# Mutating a minibinder against a stress responsive A/B barrel domain

The target is a stress responsive A/B barrel domain from Bacteroidia, possibly part of a larger protein.

Target sequence: MIKHLVLFKLKAFATEAAKTAKLNEIKKSLEALPATIKVIKSLEVGINVNPDEDYDIALSVEVETMDDLEIYAKHPDHVACGAILRAVMQSRACVDYLI

Starting binder, 94 residues: SGYSPADEAEDEMVIYMLAAMLRRLGRLMDQERYREALELIDEIFELADMLLEEARRRGAPEYYKDALEYIMEFLEYMGKRAEELEREQRAQQQ

Here is the predicted structure of the unmutated complex.
Amino acid sequence: MIKHLVLFKLKAFATEAAKTAKLNEIKKSLEALPATIKVIKSLEVGINVNPDEDYDIALSVEVETMDDLEIYAKHPDHVACGAILRAVMQSRACVDYLI
Amino acid sequence: SGYSPADEAEDEMVIYMLAAMLRRLGRLMDQERYREALELIDEIFELADMLLEEARRRGAPEYYKDALEYIMEFLEYMGKRAEELEREQRAQQQ
């Protein structure tokens, strides 16, 4: 089993309300992926609640193998999410590890 | 700079439109409708290429051009994959 753990930081928004709305939209988009990407064994999205931490949202995905991770990454629905994120993302960090 | 909040909103709307087309492509692939998927791939690719040319001419922000390039690279991969699957599907229908 592979855990794919990704942290995203969004770029600046004019208001906190606009940023919160965008984070909730991204969360919804990512949470829709298991319905169509069957290699996903589990998926969780968490929005940061600690104002002292810099990253805004965490994605945790479990797939069985590194080959399945590639299937996930190259699925059109995942690429759609990736394109949206690229429009608002300032930085991204990722680690893939065995569980 | 000459990049207003209205310009940013329009570029973001373009990305959402392309994302919706990619999700439709996902449905076609899941339904094994590979000829229709190939037609849609061509349509998205032509559109993204035109948008990228326009973005380069007006000096659009890097994030917007990066998103368009990301989509185009994916469609090159998916085009090859869809052609392989379409060929296999035709062979099985004989």

The site is mostly helical, centred on the target's stretch from Ala73 to Ala87, with Lys11, Lys22, Glu25 and Thr36 also taking part. The binder meets it with helices 1 and 3.

All structures and outcomes here are computed predictions, untested by experiment. Every mutation is in the binder, and each variant is made from, and compared with, the best design so far.

## Alanine in place of Ile71

Is this variant predicted to bind worse than the best design so far?

Result: Yes, far worse. Ile71, in helix 3, rests against the target's Ala83, while alanine makes no lasting contact. The lost hydrophobic bulk probably matters, and a new hydrogen bond from binder Asp30 to target His75 does not compensate.

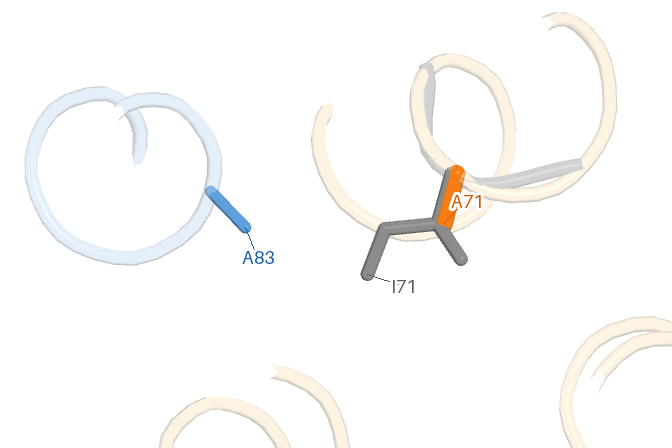
Alanine in place of Ile71 near target Ala83, with the old side chain gray, the new one orange and target residues blue. Each close-up shows one of several predicted models, with close polar atoms joined by dashes; the description keeps to bonds found in a majority of the models.

## Leucine in place of Ile15

Would this variant be preferred for engaging the target?

Result: No; neither is predicted to bind better, so Ile15 stays. In helix 1, it lies against the target's Ala83 and Ile84, whereas leucine only grazes these and Ala87. Binder Glu12 switches its salt bridge from target Lys22 to Lys11 and meets Ala87, while binder Ala67 reaches target Arg86. These shifts may offset the looser fit.

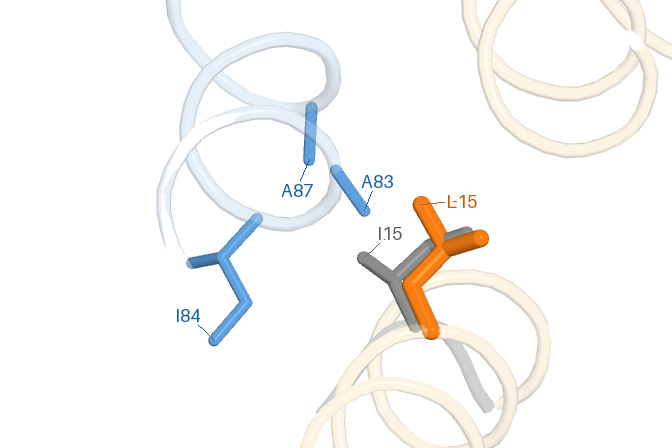
Leucine in place of Ile15, with target Ala83, Ile84 and Ala87.

## Glutamine in place of Arg27

Does this mutation give better predicted affinity?

Result: No, poorer affinity. Arg27, in helix 1, leans on the target's Thr36 and forms a salt bridge with its Asp77. Shorter, neutral glutamine keeps neither contact, although binder Asp30 gains a hydrogen bond to target His75.

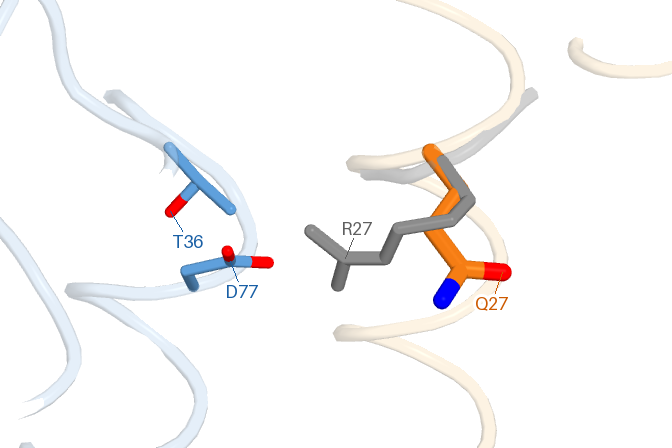
Glutamine in place of Arg27, with target Thr36 and Asp77.

## Lysine in place of Arg27

How does this mutation look for binding?

Result: Poor; predicted binding deteriorates. Lysine keeps the positive charge yet also loses the target's Thr36 and Asp77, and the same Asp30 hydrogen bond appears. Arginine's reach and broad guanidinium group seem to matter beyond charge alone.

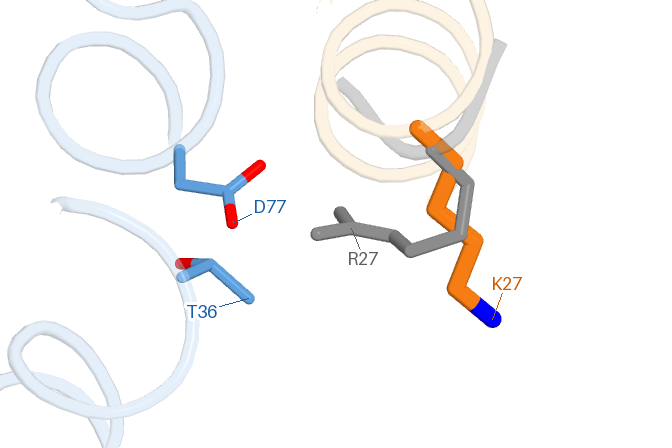
Lysine in place of Arg27, with target Thr36 and Asp77.

## Aspartate in place of Glu8

Only variants that improve binding are worth keeping. Does this one qualify?

Result: It doesn't; predicted binding is flat. Either acid at this helix 1 position forms a salt bridge with the target's Lys11, whose flexible side chain probably accommodates the difference in length.

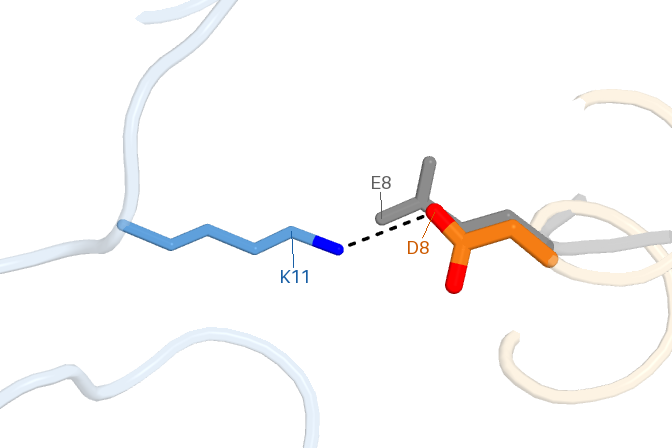
Aspartate in place of Glu8, with target Lys11.

## Phenylalanine in place of Tyr70

Is this variant expected to bind worse than the best design so far?

Result: Yes, far worse. Tyr70, in helix 3, lies across the target's Val79, Gly82, Ala83 and Arg86. With phenylalanine, the binder cannot be placed reliably. Only the hydroxyl is removed, so it appears important, though the contacts do not show why.

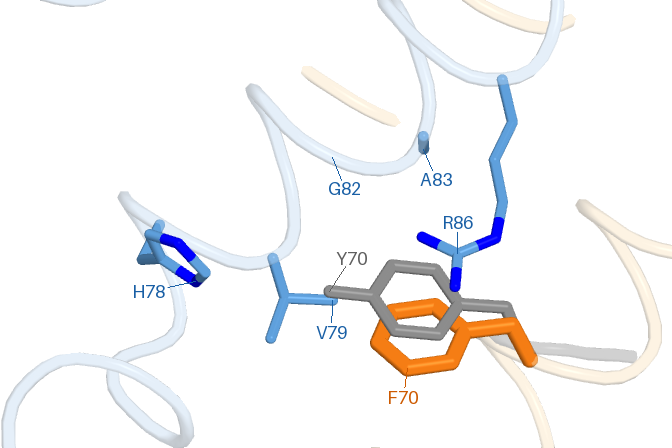
Phenylalanine in place of Tyr70, laid onto the earlier design's pose, with target His78, Val79, Gly82, Ala83 and Arg86.

## Glutamate in place of Arg27

Would this variant be preferred for engaging the target?

Result: No, the best design so far is predicted to bind better. Glutamate holds neither Thr36 nor Asp77 of the target. Charge repulsion may contribute, but the simplest explanation is the loss of arginine's contacts, shared with glutamine and lysine.

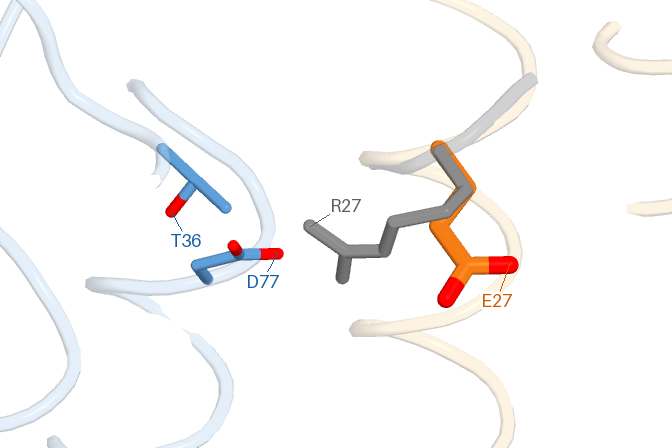
Glutamate in place of Arg27, with target Thr36 and Asp77.

## Isoleucine in place of Gly26

Does this mutation give better predicted affinity?

Result: No, much poorer affinity. Gly26, in helix 1, just brushes the target's Pro76 and Asp77. Isoleucine leaves the binding arrangement uncertain, plausibly because there is little room for a side chain here.

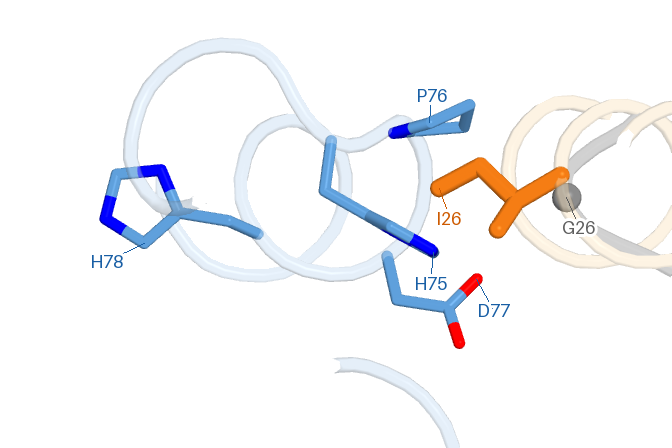
Isoleucine in place of Gly26, laid onto the earlier design's pose, with target His75, Pro76, Asp77 and His78.

## Serine in place of Gly26, alanine in place of Asp30, isoleucine in place of Met78

How do these mutations look together?

Result: Poor; predicted binding deteriorates sharply. Ser26 meets the target's Pro76 and hydrogen bonds to its Asp77, while binder Arg27 loses its salt bridge to that aspartate. Ala30, in helix 1, gives up light contact with target Thr36 and His75. Ile78, in helix 3, loses methionine's contact with target Pro76. The losses apparently outweigh the gains, but no single mutation can be blamed.

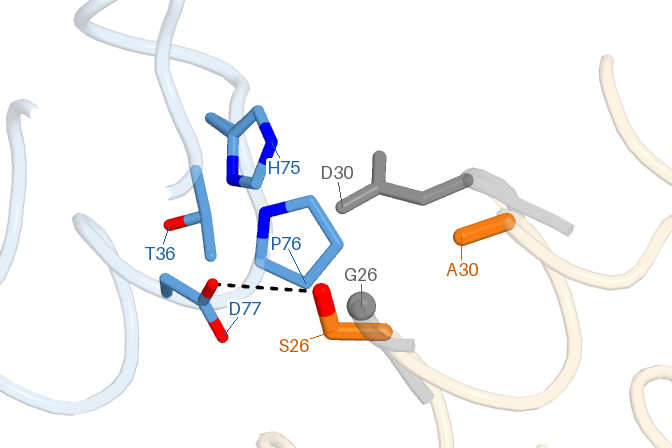
Serine in place of Gly26 and alanine in place of Asp30, with target Thr36, His75, Pro76 and Asp77.

## Arginine in place of Tyr70

Does this variant qualify as an improvement?

Result: It doesn't; predicted binding drops steeply. No dependable arrangement emerges to replace tyrosine's contacts with the target's Val79, Gly82, Ala83 and Arg86. Together with the phenylalanine variant, this suggests that the patch needs both ring and hydroxyl.

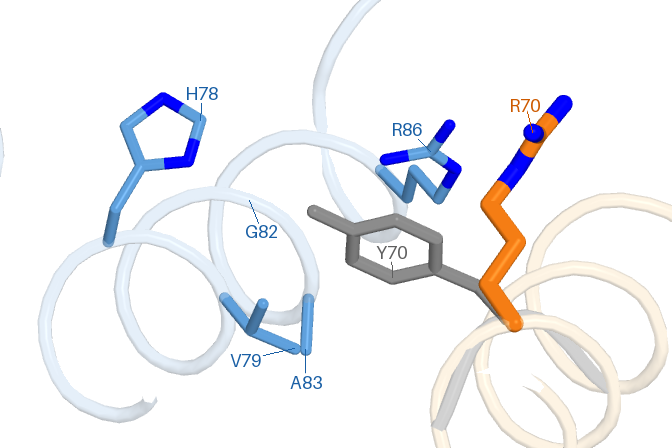
Arginine in place of Tyr70, laid onto the earlier design's pose, with target His78, Val79, Gly82, Ala83 and Arg86.

## Leucine in place of Asp30

Is this variant predicted to bind worse than the best design so far?

Result: Yes, far worse. Asp30 only skims the target's Thr36 and His75, yet with leucine the binder's placement becomes unreliable. This edge may prefer a polar residue, though such light contacts do not explain so large a drop.

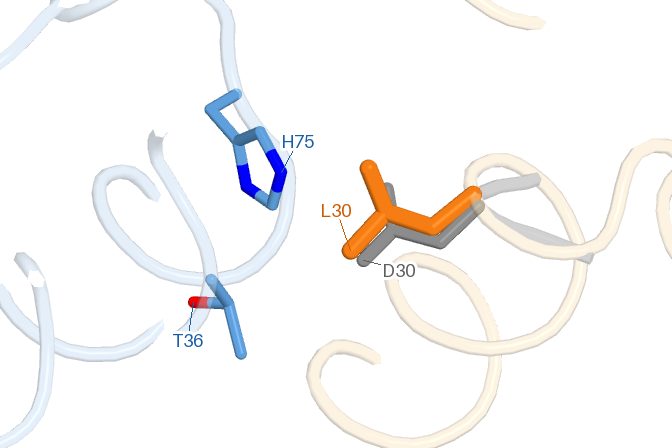
Leucine in place of Asp30, laid onto the earlier design's pose, with target Thr36 and His75.

## Asparagine in place of Phe74

Would this variant be preferred for engaging the target?

Result: Yes, it is predicted to bind better and becomes the best design so far. Phe74, in helix 3, sits against the target's Lys74, Pro76 and Val79. Asparagine gives up Pro76, keeps Val79 and hydrogen bonds to Lys74, while binder Met78 also reaches Val79. A small polar amide seems to suit this spot better than a ring, even though binder Arg27 loses its salt bridge to target Asp77.

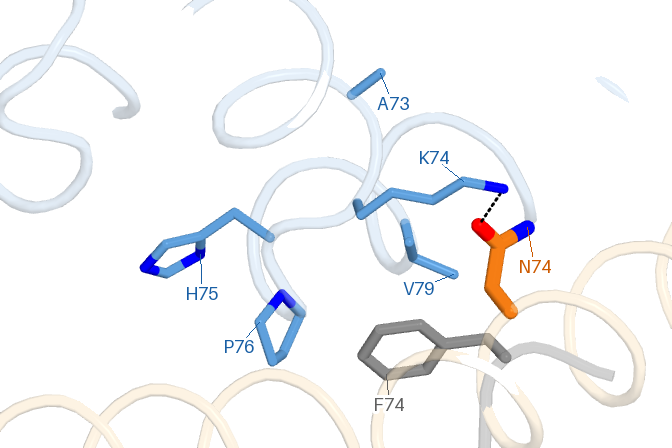
Asparagine in place of Phe74, with target Ala73, Lys74, His75, Pro76 and Val79.

## Glycine in place of Ser1

Does this mutation give better predicted affinity?

Result: No, about equal affinity, so Ser1 stays. Neither residue engages the target from the loop at the binder's N-terminus.

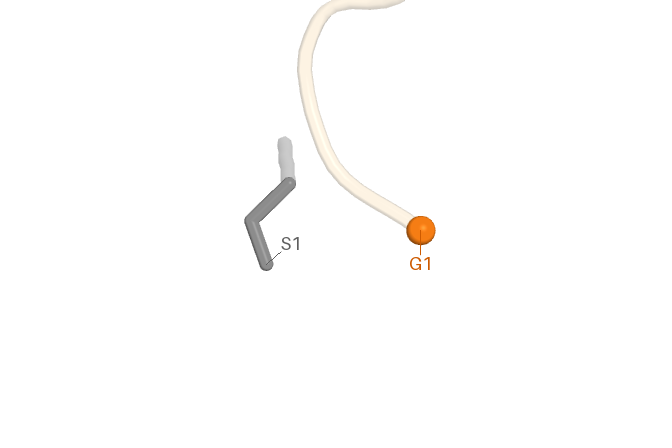
Glycine in place of Ser1, with the old binder laid onto the new pose and no target residue close enough to draw.

## Tyrosine in place of Ala19

How does this mutation look for binding?

Result: Poor; predicted binding deteriorates greatly. Both residues touch the target's Ala80 and Ile84 from helix 1. The variant even adds contacts, from binder Ile15, Arg23 and Asp30 to target Ala87, Asp77 and His75 respectively. The contacts do not explain the drop, but a large ring may strain a space that fits alanine.

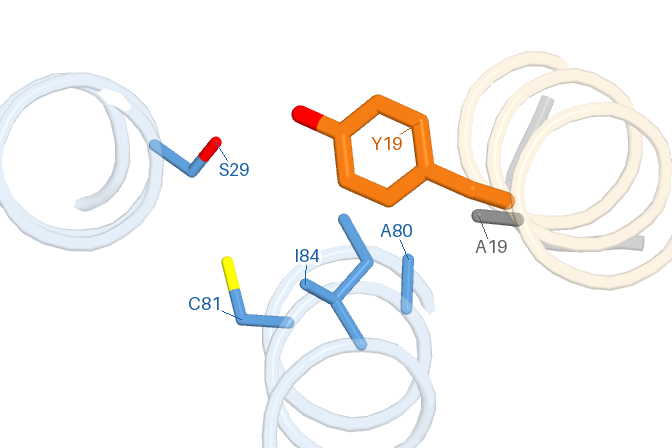
Tyrosine in place of Ala19, with target Ser29, Ala80, Cys81 and Ile84.

## Arginine in place of Glu32, glutamate in place of Arg35, lysine in place of Asp42

Does this variant qualify as an improvement?

Result: It qualifies; predicted binding goes up, and all three mutations carry forward. Position 32 is in a loop and the others are in helix 2. None holds the target before or after, so contacts cannot explain the gain. The more positive net charge or an effect on the binder's fold might, but no mutation can be credited alone.

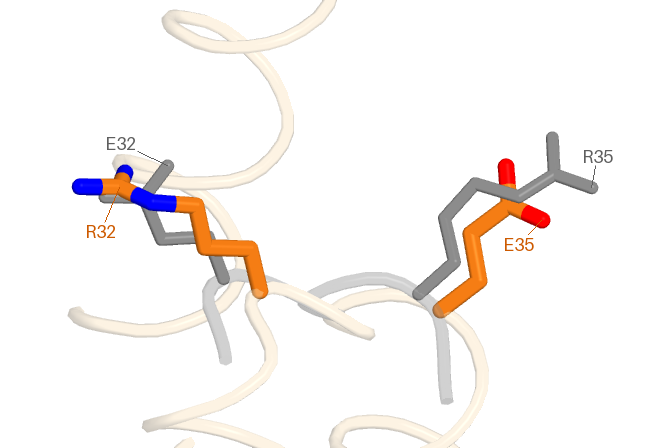
Arginine in place of Glu32 and glutamate in place of Arg35, with no target residue close enough to draw.

## Phenylalanine in place of Leu25

Is this variant expected to bind worse than the best design so far?

Result: No, it is predicted to bind better, and Phe25 is kept. Both side chains meet the target's Pro76 from helix 1, but an aromatic face often fits well against a proline ring. Binder Arg27 also regains its salt bridge with target Asp77, and binder Ala67 meets target Arg86 and Ala87, suggesting a better overall seating.

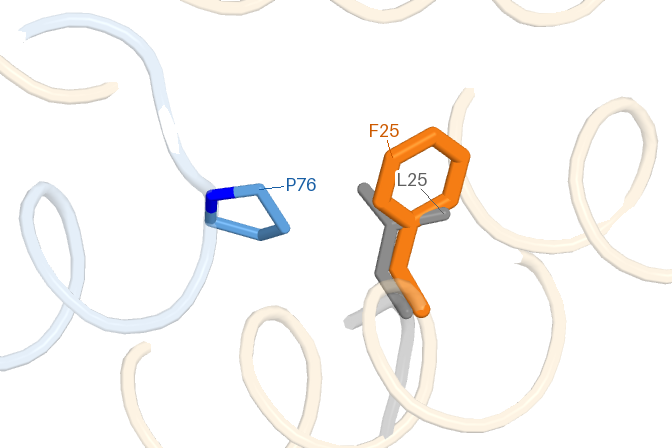
Phenylalanine in place of Leu25, with target Pro76.

## Alanine in place of Pro5

Would this variant be preferred for engaging the target?

Result: No; neither is predicted to bind better, so Pro5 stays. This position, early in helix 1, makes no persistent target contact with either residue.

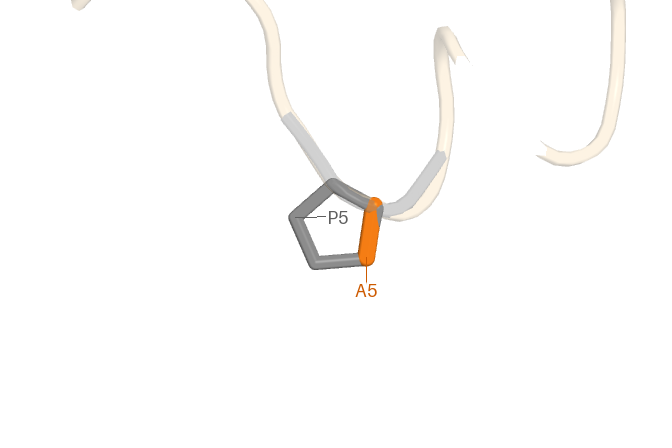
Alanine in place of Pro5, with no target residue close enough to draw.

## What this target wants from a binder

The best design overall carries Phe25, Arg32, Glu35, Lys42 and Asn74. It is predicted to bind far better than the starting binder, with a confidently modelled interface.

Final sequence: SGYSPADEAEDEMVIYMLAAMLRRFGRLMDQRRYEEALELIKEIFELADMLLEEARRRGAPEYYKDALEYIMENLEYMGKRAEELEREQRAQQQ

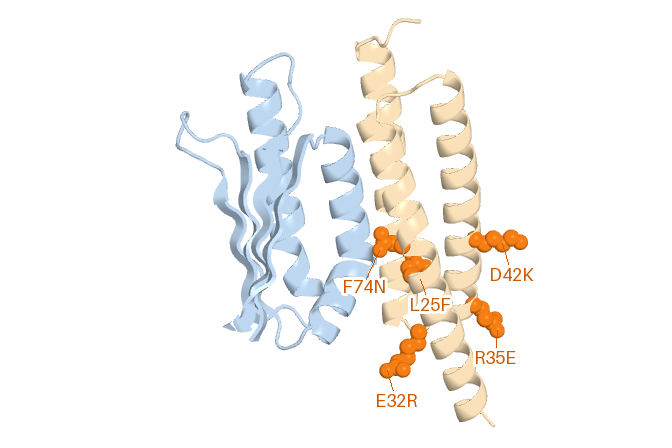
The whole final complex, with the target pale blue, the binder pale orange and side chains that differ from the start as orange spheres.

The predictions favor close, largely hydrophobic cover of the target's helix from Pro76 to Ala87. The binder supplies tyrosine at 70, isoleucine at 71, phenylalanine at 25, isoleucine or leucine at 15, and very small residues at 19 and 26. Its Tyr16, Leu22, Arg23, Tyr63, Ala67, Tyr77 and Met78 also contribute contacts, but are never mutated alone.

Around that core, the predictions favor asparagine at 74 for the target's Lys74, arginine at 27 for its Asp77, and either acid at 8 for its Lys11. Binder Glu12 and Tyr16, the latter also bonding to target Glu25, pair with target Lys22. The charge changes at binder positions 32, 35 and 42 are favored as a set.

The predictions argue against bulk at binder positions 19 and 26, leucine at 30, trimming Ile71, and replacing Tyr70 or Arg27, even with close chemical relatives.